Interviewer: The target is a MarR-type helix-turn-helix protein from Eubacteriales, possibly just one domain, and the binder is a 63-residue minibinder.

Target: MSKEMIEEIAKDFFQLMPLLKKNVIKPFEKISDALSPLQFHILLILKDKKARSMSELATEMDVLKQQLTFLTDKLADKNYIQRIPDPKDRRSIKVSITKSGLDYLKKHKRQTLNLITLKFEELSTEDLSELHLAIQSMHKIINRL

Starting binder: MKKSFSAFSFFEMILEDVEEILELIEELAEADEDSEESEELERELRRVIRRFMRRAVDVADFF

Structure prediction before any mutation:
Amino acid sequence: MSKEMIEEIAKDFFQLMPLLKKNVIKPFEKISDALSPLQFHILLILKDKKARSMSELATEMDVLKQQLTFLTDKLADKNYIQRIPDPKDRRSIKVSITKSGLDYLKKHKRQTLNLITLKFEELSTEDLSELHLAIQSMHKIINRL
Amino acid sequence: MKKSFSAFSFFEMILEDVEEILELIEELAEADEDSEESEELERELRRVIRRFMRRAVDVADFF
Repeated sequence: MSKEMIEEIAKDFFQLMPLLKKNVIKPFEKISDALSPLQFHILLILKDKKARSMSELATEMDVLKQQLTFLTDKLADKNYIQRIPDPKDRRSIKVSITKSGLDYLKKHKRQTLNLITLKFEELSTEDLSELHLAIQSMHKIINRL
Repeated sequence: MKKSFSAFSFFEMILEDVEEILELIEELAEADEDSEESEELERELRRVIRRFMRRAVDVADFF
């Protein structure tokens, strides 16, 4: 097996991303009251139930602290997060996820998995069997690295 | 009524990070080695890779 084949494998792996975007992700429409991608990411970070300051979130998300004001305002308005004074620094505010925010993530996870399942059900039984084996093989081989 | 699919828009953002990484790799290949431009591109590439990896891990944990 040549270095040419190894380079082709690497190229083919990354080229799966545009296919997934086009055929699995893009077909699902967003509605006007959906969370923005960065707002959704805030909830994913806070899912561990640890409070975060704006500086901590900015670092973890690689965004400007100024952007977080707008993002967190909408989440707080929806009651998905709550603001807590930082006991170590009274000039600082921390945010944490609420039960409503956790319930949103749980419901959204279920809805997202259902949509992905519907998309894959468009494939034939033969294609699904082949895809399943291919994914299983990828897992086995990548675990050897 | 259509539902909110925030996870999919976040997936799209992650895939845009991949596109940016590939673009930066190509720009870095064309820059003069050890130039100030090359050093800036390397820093930007590391930043985008770190952002991509964090986002990818967080979405994987969602499922």

What is the site like?

Designer: The target's helices present hydrophobic side chains, including Ile25, Phe40, Leu44 and Leu115, bordered by a loop around Asp33 and the acidic Glu60 and Asp62. Every structure and binding outcome here is inferred by computation, not observed.

Interviewer: The first candidate carries K2Y, A7T and R54F. Would dropping it mean missing a better binder?

Designer: No, predicted binding declines, so the starting design remains the current lead. Binder Tyr2 reaches target Phe28 and Leu115, and binder Thr7 trades a backbone hydrogen bond to target His108 for a bond to Thr112. Binder Phe54 cannot keep arginine's salt bridge to target Glu60. Those losses may outweigh the gains.

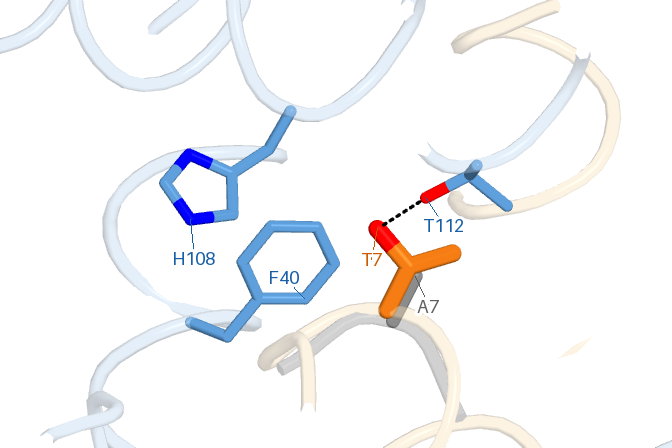
A7T beside target Phe40, His108 and Thr112, with the old side chain gray, the new orange and target residues blue. The close-ups each come from a single predicted structure, whose polar contacts are dashed; only those that persist from model to model count as bonds in the text.

Interviewer: Rank K3H, F5H and F10L together against the current lead.

Designer: The candidate is predicted to bind more strongly and takes over. Binder Lys3 sits near target Lys107, a like charge, whereas His3 pairs backbone to backbone with target Asp33 and touches Leu35 and Ser36. Binder His5 gives up target Phe28 but hydrogen-bonds to Thr112 and the Ile31 backbone. Binder Leu10 keeps target Phe40 and His41, losing Pro37 and Leu44. Better anchoring of the binder's opening loop plausibly explains the gain.

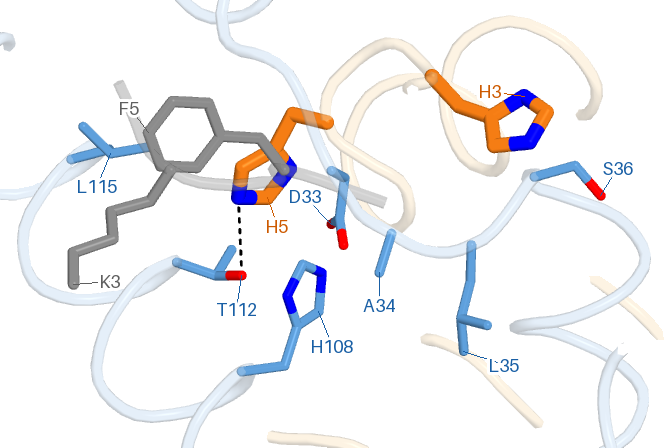
F5H and K3H with target Asp33, Leu35, Ser36, His108 and Thr112.

Interviewer: Are L10I, E12S and D58F bad news for binding?

Designer: Yes, predicted binding suffers badly, and no reliable complex emerges. In the current lead, binder Leu10 touches target Phe40, binder Glu12 touches target Ile25, and binder Asp58 hydrogen-bonds to target His41. Phenylalanine's side chain cannot make that bond, but the cause is unresolved.

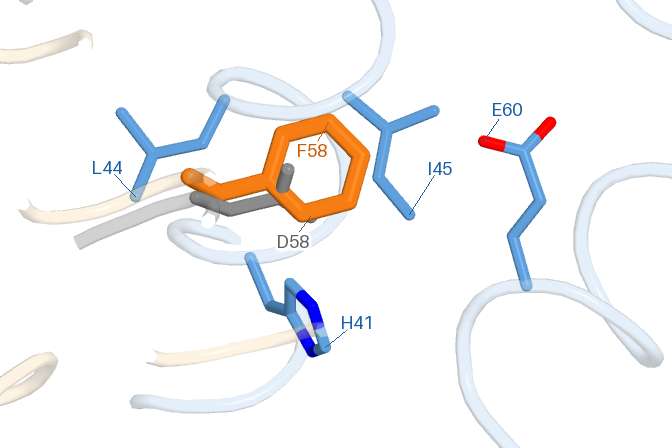
D58F with target His41, Leu44, Ile45 and Glu60.

Interviewer: Will the candidate with M1S, S4G and R54K bind worse?

Designer: No, better by prediction, and all three carry forward. Binder Lys54, on the second helix, keeps target Ile45 and the Glu60 salt bridge without arginine's close approach to target Arg52, perhaps easing repulsion. Binder Ser1 and Gly4 only graze the target loop, and Gly4 loses serine's bond to the target Glu29 backbone. No change can be credited alone.

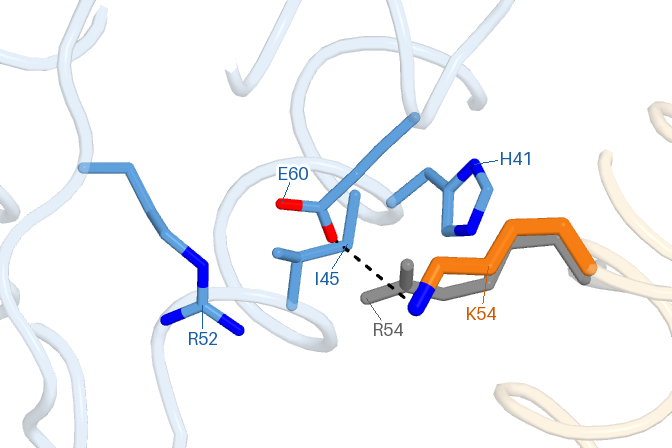
R54K with target Ile45, Arg52 and Glu60.

Interviewer: Would I miss a better binder by skipping L15R, R47K and F63E?

Designer: No, expected binding falls sharply, with no trustworthy placement. Binder Leu15 normally lies against target Met17 and Lys21, and the terminal binder Phe63 against target Thr112, Leu113 and Ile116. Charges probably suit those mostly greasy surfaces poorly. Lysine might still replace binder Arg47's salt bridge to target Asp62.

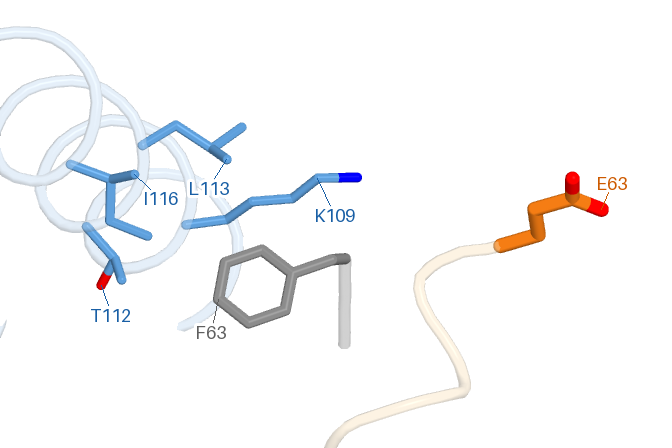
F63E, laid onto the earlier design's pose, with target Lys109, Thr112, Leu113 and Ile116.

Interviewer: Which binds more strongly, the current lead or a candidate with H3V, G4R and L10K?

Designer: The current lead, by a wide predicted margin; the candidate has no dependable pose. It alters binder His3 and Gly4 beside the target loop, and puts a charge where binder Leu10 meets target Phe40 and His41. Any of these could be responsible.

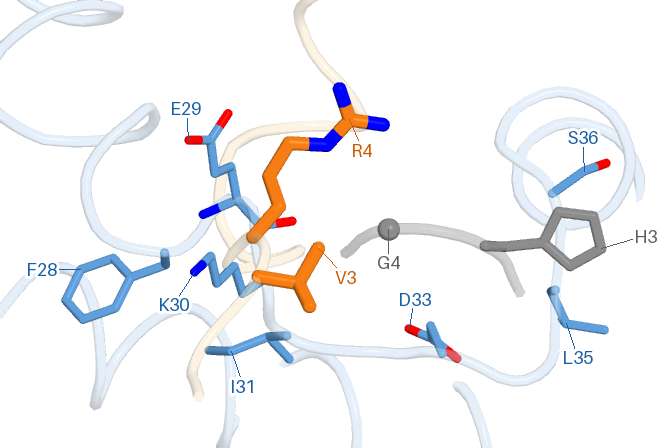
H3V and G4R, laid onto the earlier design's pose, with target Ile31, Asp33, Leu35 and Ser36.

Interviewer: Frankly, do S1G, A7K, D58A and F62M hurt?

Designer: Yes, severely in the prediction, and the placement is uncertain. Binder Ser1 has little contact to lose, but lysine may crowd the spot where binder Ala7 meets target Phe40. Also gone are binder Asp58's bond to target His41 and binder Phe62's ring against target Phe40, Leu44 and Leu105.

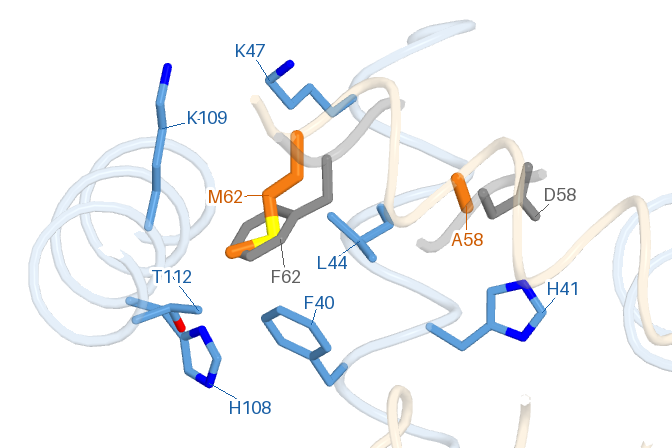
F62M and D58A with target Phe40, His41, Leu44 and His108.

Interviewer: Is binding going to be worse with H3Y, M13I and R55S?

Designer: Yes, it is modelled as far worse. Binder Tyr3 touches target Ser36 and Pro37 but loses the backbone pairing with Asp33. Binder Ile13 keeps target Pro37 without Leu38, and the short binder Ser55 hardly reaches target His41, which arginine lies against. Loosening the loop anchor may be part of the cost.

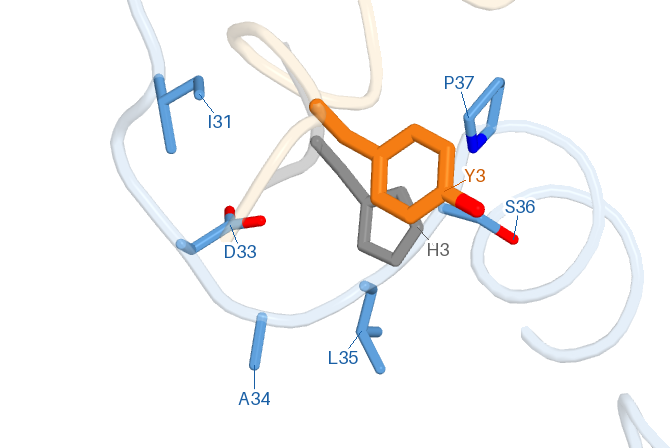
H3Y with target Asp33, Leu35, Ser36 and Pro37.

Interviewer: I'm tempted to drop M13L, V18A, E44D and V59L. Would I miss something?

Designer: Yes, this candidate is predicted to bind better and becomes the current lead. The contacts don't clearly explain why. Binder Leu13 loses target Leu38, binder Ala18 loses target Met17, binder Asp44 makes no lasting contact, and binder Leu59 only brushes the target. Binder Phe11 does gain target Met17 and Lys21, so the first helix may sit better.

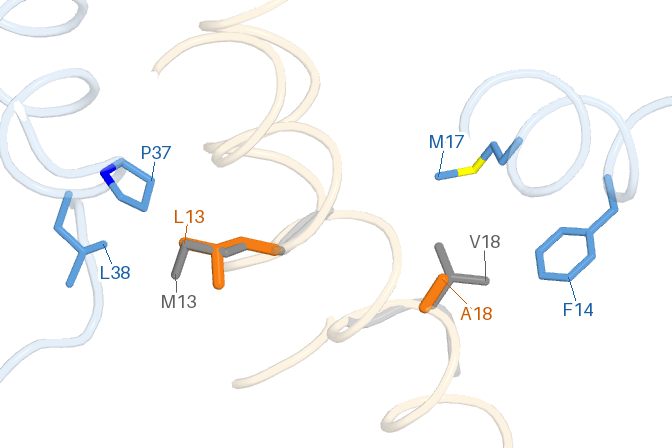
M13L and V18A with target Met17, Pro37 and Leu38.

Interviewer: How does the candidate with S6P, F8L and D58Y rank?

Designer: The current lead is computed to bind more strongly. Binder Phe8 spans target Ile25, Phe28, Thr112, Leu115 and Ile116, while Leu8 holds only Phe28, probably underfilling the patch. Binder Pro6 loses serine's bond to the target Leu35 backbone. Binder Tyr58 hydrogen-bonds to target Glu60 instead of His41.

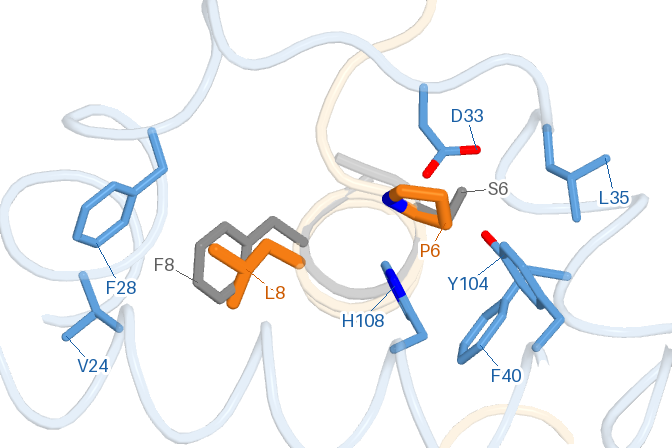
S6P and F8L with target Phe28, Asp33, Leu35, Phe40 and His108.

Interviewer: Do F8S, K54H and F63L spell trouble?

Designer: Yes, predicted binding drops steeply and the binder shifts. Binder Ser8 leaves the hydrophobic patch, binder His54 loses the salt bridge to target Glu60, and binder Leu63 keeps only target Thr112. Binder His3 also comes off the target loop. Shrinking both aromatic side chains may leave too little to hold the pose.

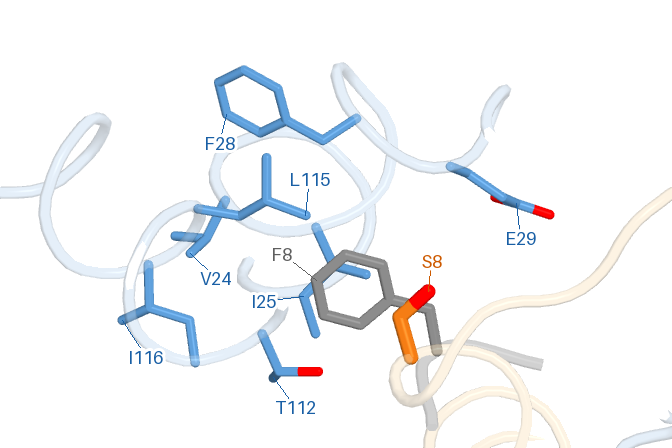
F8S with target Ile25, Phe28, Glu29, Leu115 and Ile116.

Interviewer: Should I expect weaker binding from F8I, L13K, L22A and F63R?

Designer: Yes, far weaker by prediction, without a credible arrangement. The binder loses the rings of Phe8 and Phe63, which both meet target Ile116, and gains a charge where its Leu13 meets target Pro37. Lost hydrophobic packing is a reasonable guess. Binder Leu22 has no persistent target contact.

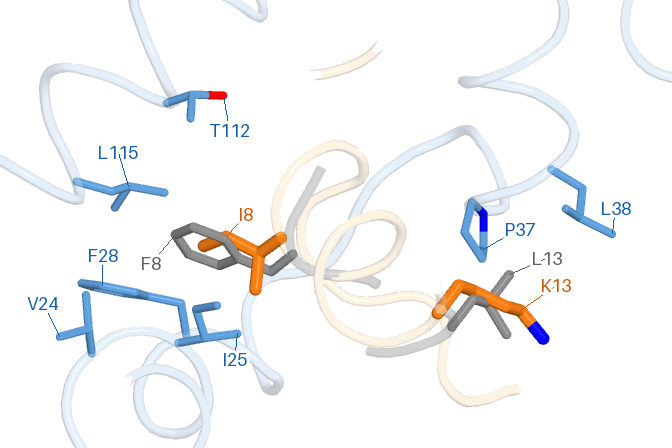
F8I and L13K with target Ile25, Phe28, Pro37 and Leu115.

Interviewer: Would passing over S9G, L22A, M53A and K54R cost me a better binder?

Designer: No, predicted binding is about the same, so the current lead stays. Binder positions 22 and 53 make no regular target contact, and binder Gly9 loosens serine's contact with target Pro37. Binder Arg54 keeps target Ile45 but approaches Arg52 and loses the Glu60 bridge, so that bridge seems dispensable here.

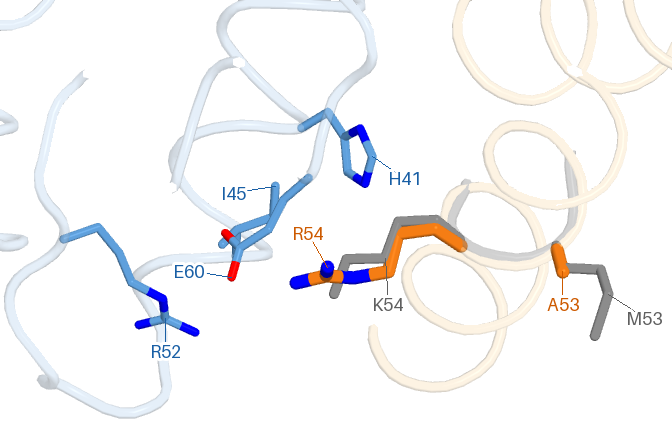
K54R and M53A with target Ile45, Arg52 and Glu60.

Interviewer: Rank F8E, L10E, E12I and R47K against the current lead.

Designer: The current lead is far stronger in the prediction. The candidate shifts, with binder Glu8 out of the hydrophobic patch, likely because burying a charge is costly. Binder Glu10 hydrogen-bonds to target His108, and binder Ile12 retains target Lys21. However, binder Lys47 loses the salt bridge to target Asp62, and binder His3 leaves the target loop.

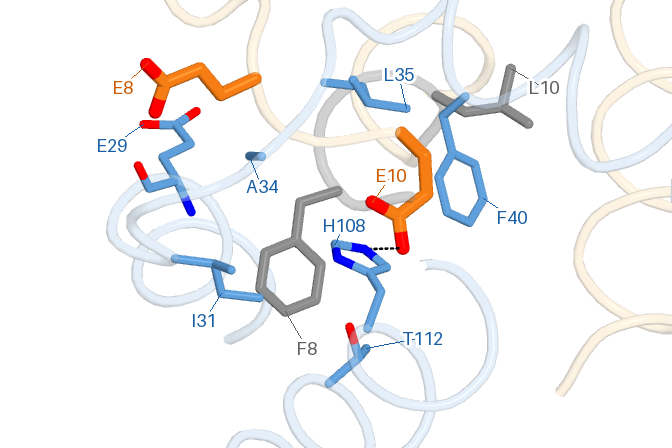
F8E and L10E, with the old binder laid onto the new pose, near target Glu29, Leu35, Phe40 and His108.

Interviewer: Is it bad news to make S1L, S6M, A7S and R55E?

Designer: Yes, computed binding suffers greatly and the pose moves. Binder Ser6 and Ala7 sit against target Phe40 and His108, whereas Met6 and Ser7 end up by target Glu29 and Ile31. The larger side chains may not fit the original spot. Binder Leu1 stays clear of the target, binder Glu55 still touches target His41, and binder His3 loses its anchor.

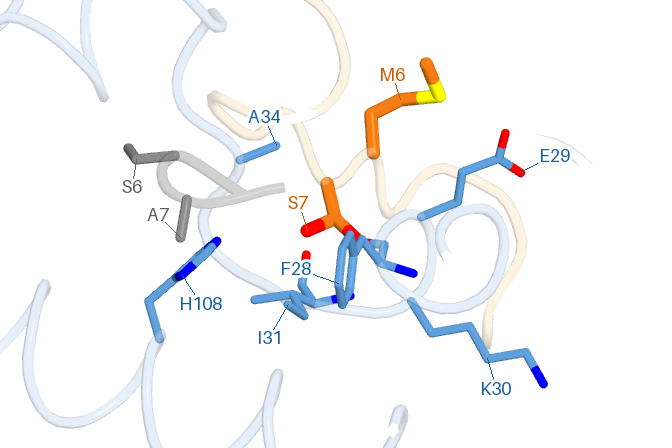
S6M and A7S, with the old binder laid onto the new pose, near target Glu29, Ile31, Ala34 and His108.

Interviewer: Will K2L, S6A and K54R weaken binding?

Designer: No, it is predicted to be about equal, and the current lead stands. Binder Leu2 touches target Ser32 as lysine does. Binder Ala6 loses the bond to target Leu35, but its backbone bonds to Asp33 and it keeps Phe40 and His108, suggesting smallness matters more than the hydroxyl. Binder Arg54 nears target Arg52 again, this time retaining the Glu60 bridge.

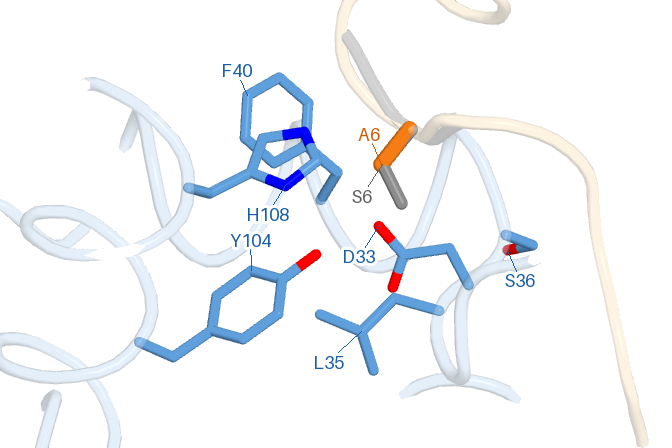
S6A with target Asp33, Leu35, Phe40 and His108.

Interviewer: If I discard D58W, F62Y and F63L, am I losing a better binder?

Designer: No, expected binding declines heavily. Binder Tyr62 keeps phenylalanine's contacts and adds hydrogen bonds to target His108 and Lys109. But binder Trp58 reaches target Ile45 without aspartate's bond to His41, and binder Leu63 loses its packing against target Thr112, Leu113 and Ile116. The new bonds apparently cannot compensate.

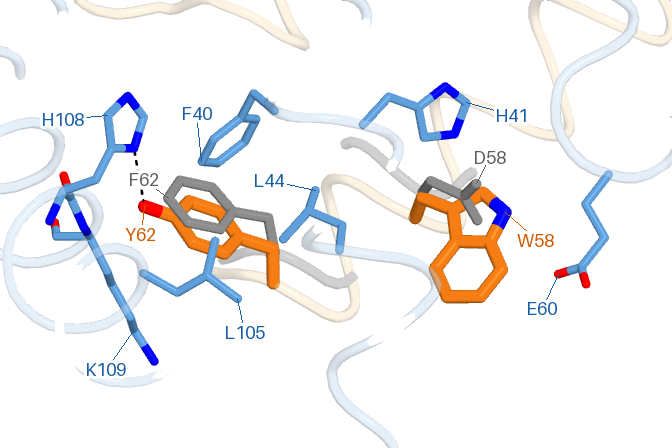
F62Y and D58W with target Phe40, His41, Leu44, His108 and Lys109.

Interviewer: Which is stronger, the candidate with G4T, L15I and K54S or the current lead?

Designer: The current lead, as predicted here. Binder Thr4 adds contact with target Glu29, and binder Ile15 preserves leucine's contacts with target Met17 and Lys21. Binder Ser54 gives up both target Ile45 and the Glu60 bridge, which suggests that length helps at this position.

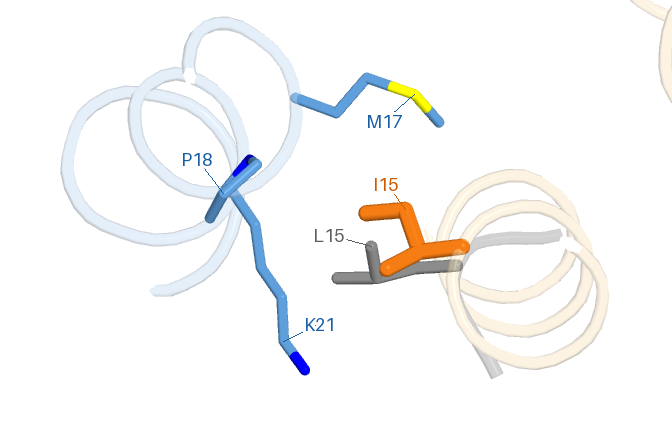
L15I with target Met17, Pro18 and Lys21.

Interviewer: Does binding suffer with L10F, R47I, R51Q and D61A?

Designer: Yes, the predicted loss is large. Binder Phe10 regains target Pro37 and Leu44, yet binder His3 loses its loop anchor. Replacing binder Arg47 and Arg51 removes their salt bridges to target Asp62, and binder Ala61 loses the backbone bond to target Lys47. Those polar losses probably contribute.

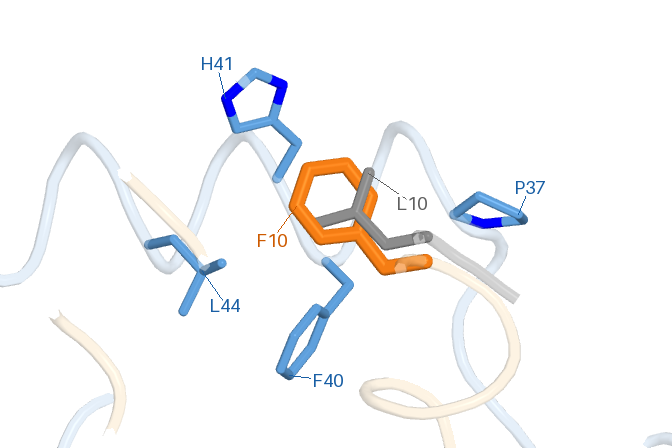
L10F with target Pro37, Phe40, His41 and Leu44.

Interviewer: Which design is best overall?

Designer: The one combining K3H, F5H and F10L with M1S, S4G and R54K, then M13L, V18A, E44D and V59L. It is predicted to bind far better than the start, with a confidently modelled interface.

Final binder: SKHGHSAFSLFELILEDAEEILELIEELAEADEDSEESEELERDLRRVIRRFMKRAVDLADFF

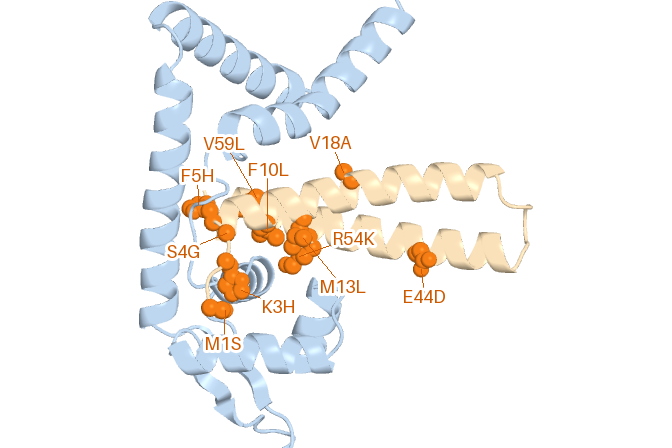
The whole final complex, with the target pale blue, the binder pale orange and side chains that differ from the start as orange spheres.

Interviewer: So what does this target want?

Designer: Changes come in groups, so individual roles are inferences. The predictions favor large aromatic side chains on the binder: Phe8 against target Ile25, Phe28 and Leu115, Phe62 against target Phe40 and Leu44, and Phe63 against target Leu113 and Ile116. They favor binder histidines at 3 and 5 along the target loop, small residues at 6 and 7, and leucines at 10, 13 and 15.

On the binder's second helix, they favor Arg47 and Arg51 facing target Asp62, a long basic residue at 54 near target Ile45 and Glu60, and Asp58 bonding to target His41. Avoid shrinking the aromatic anchors, putting charges on hydrophobic contacts, or giving up the backbone pairing with the target loop for extra contacts elsewhere.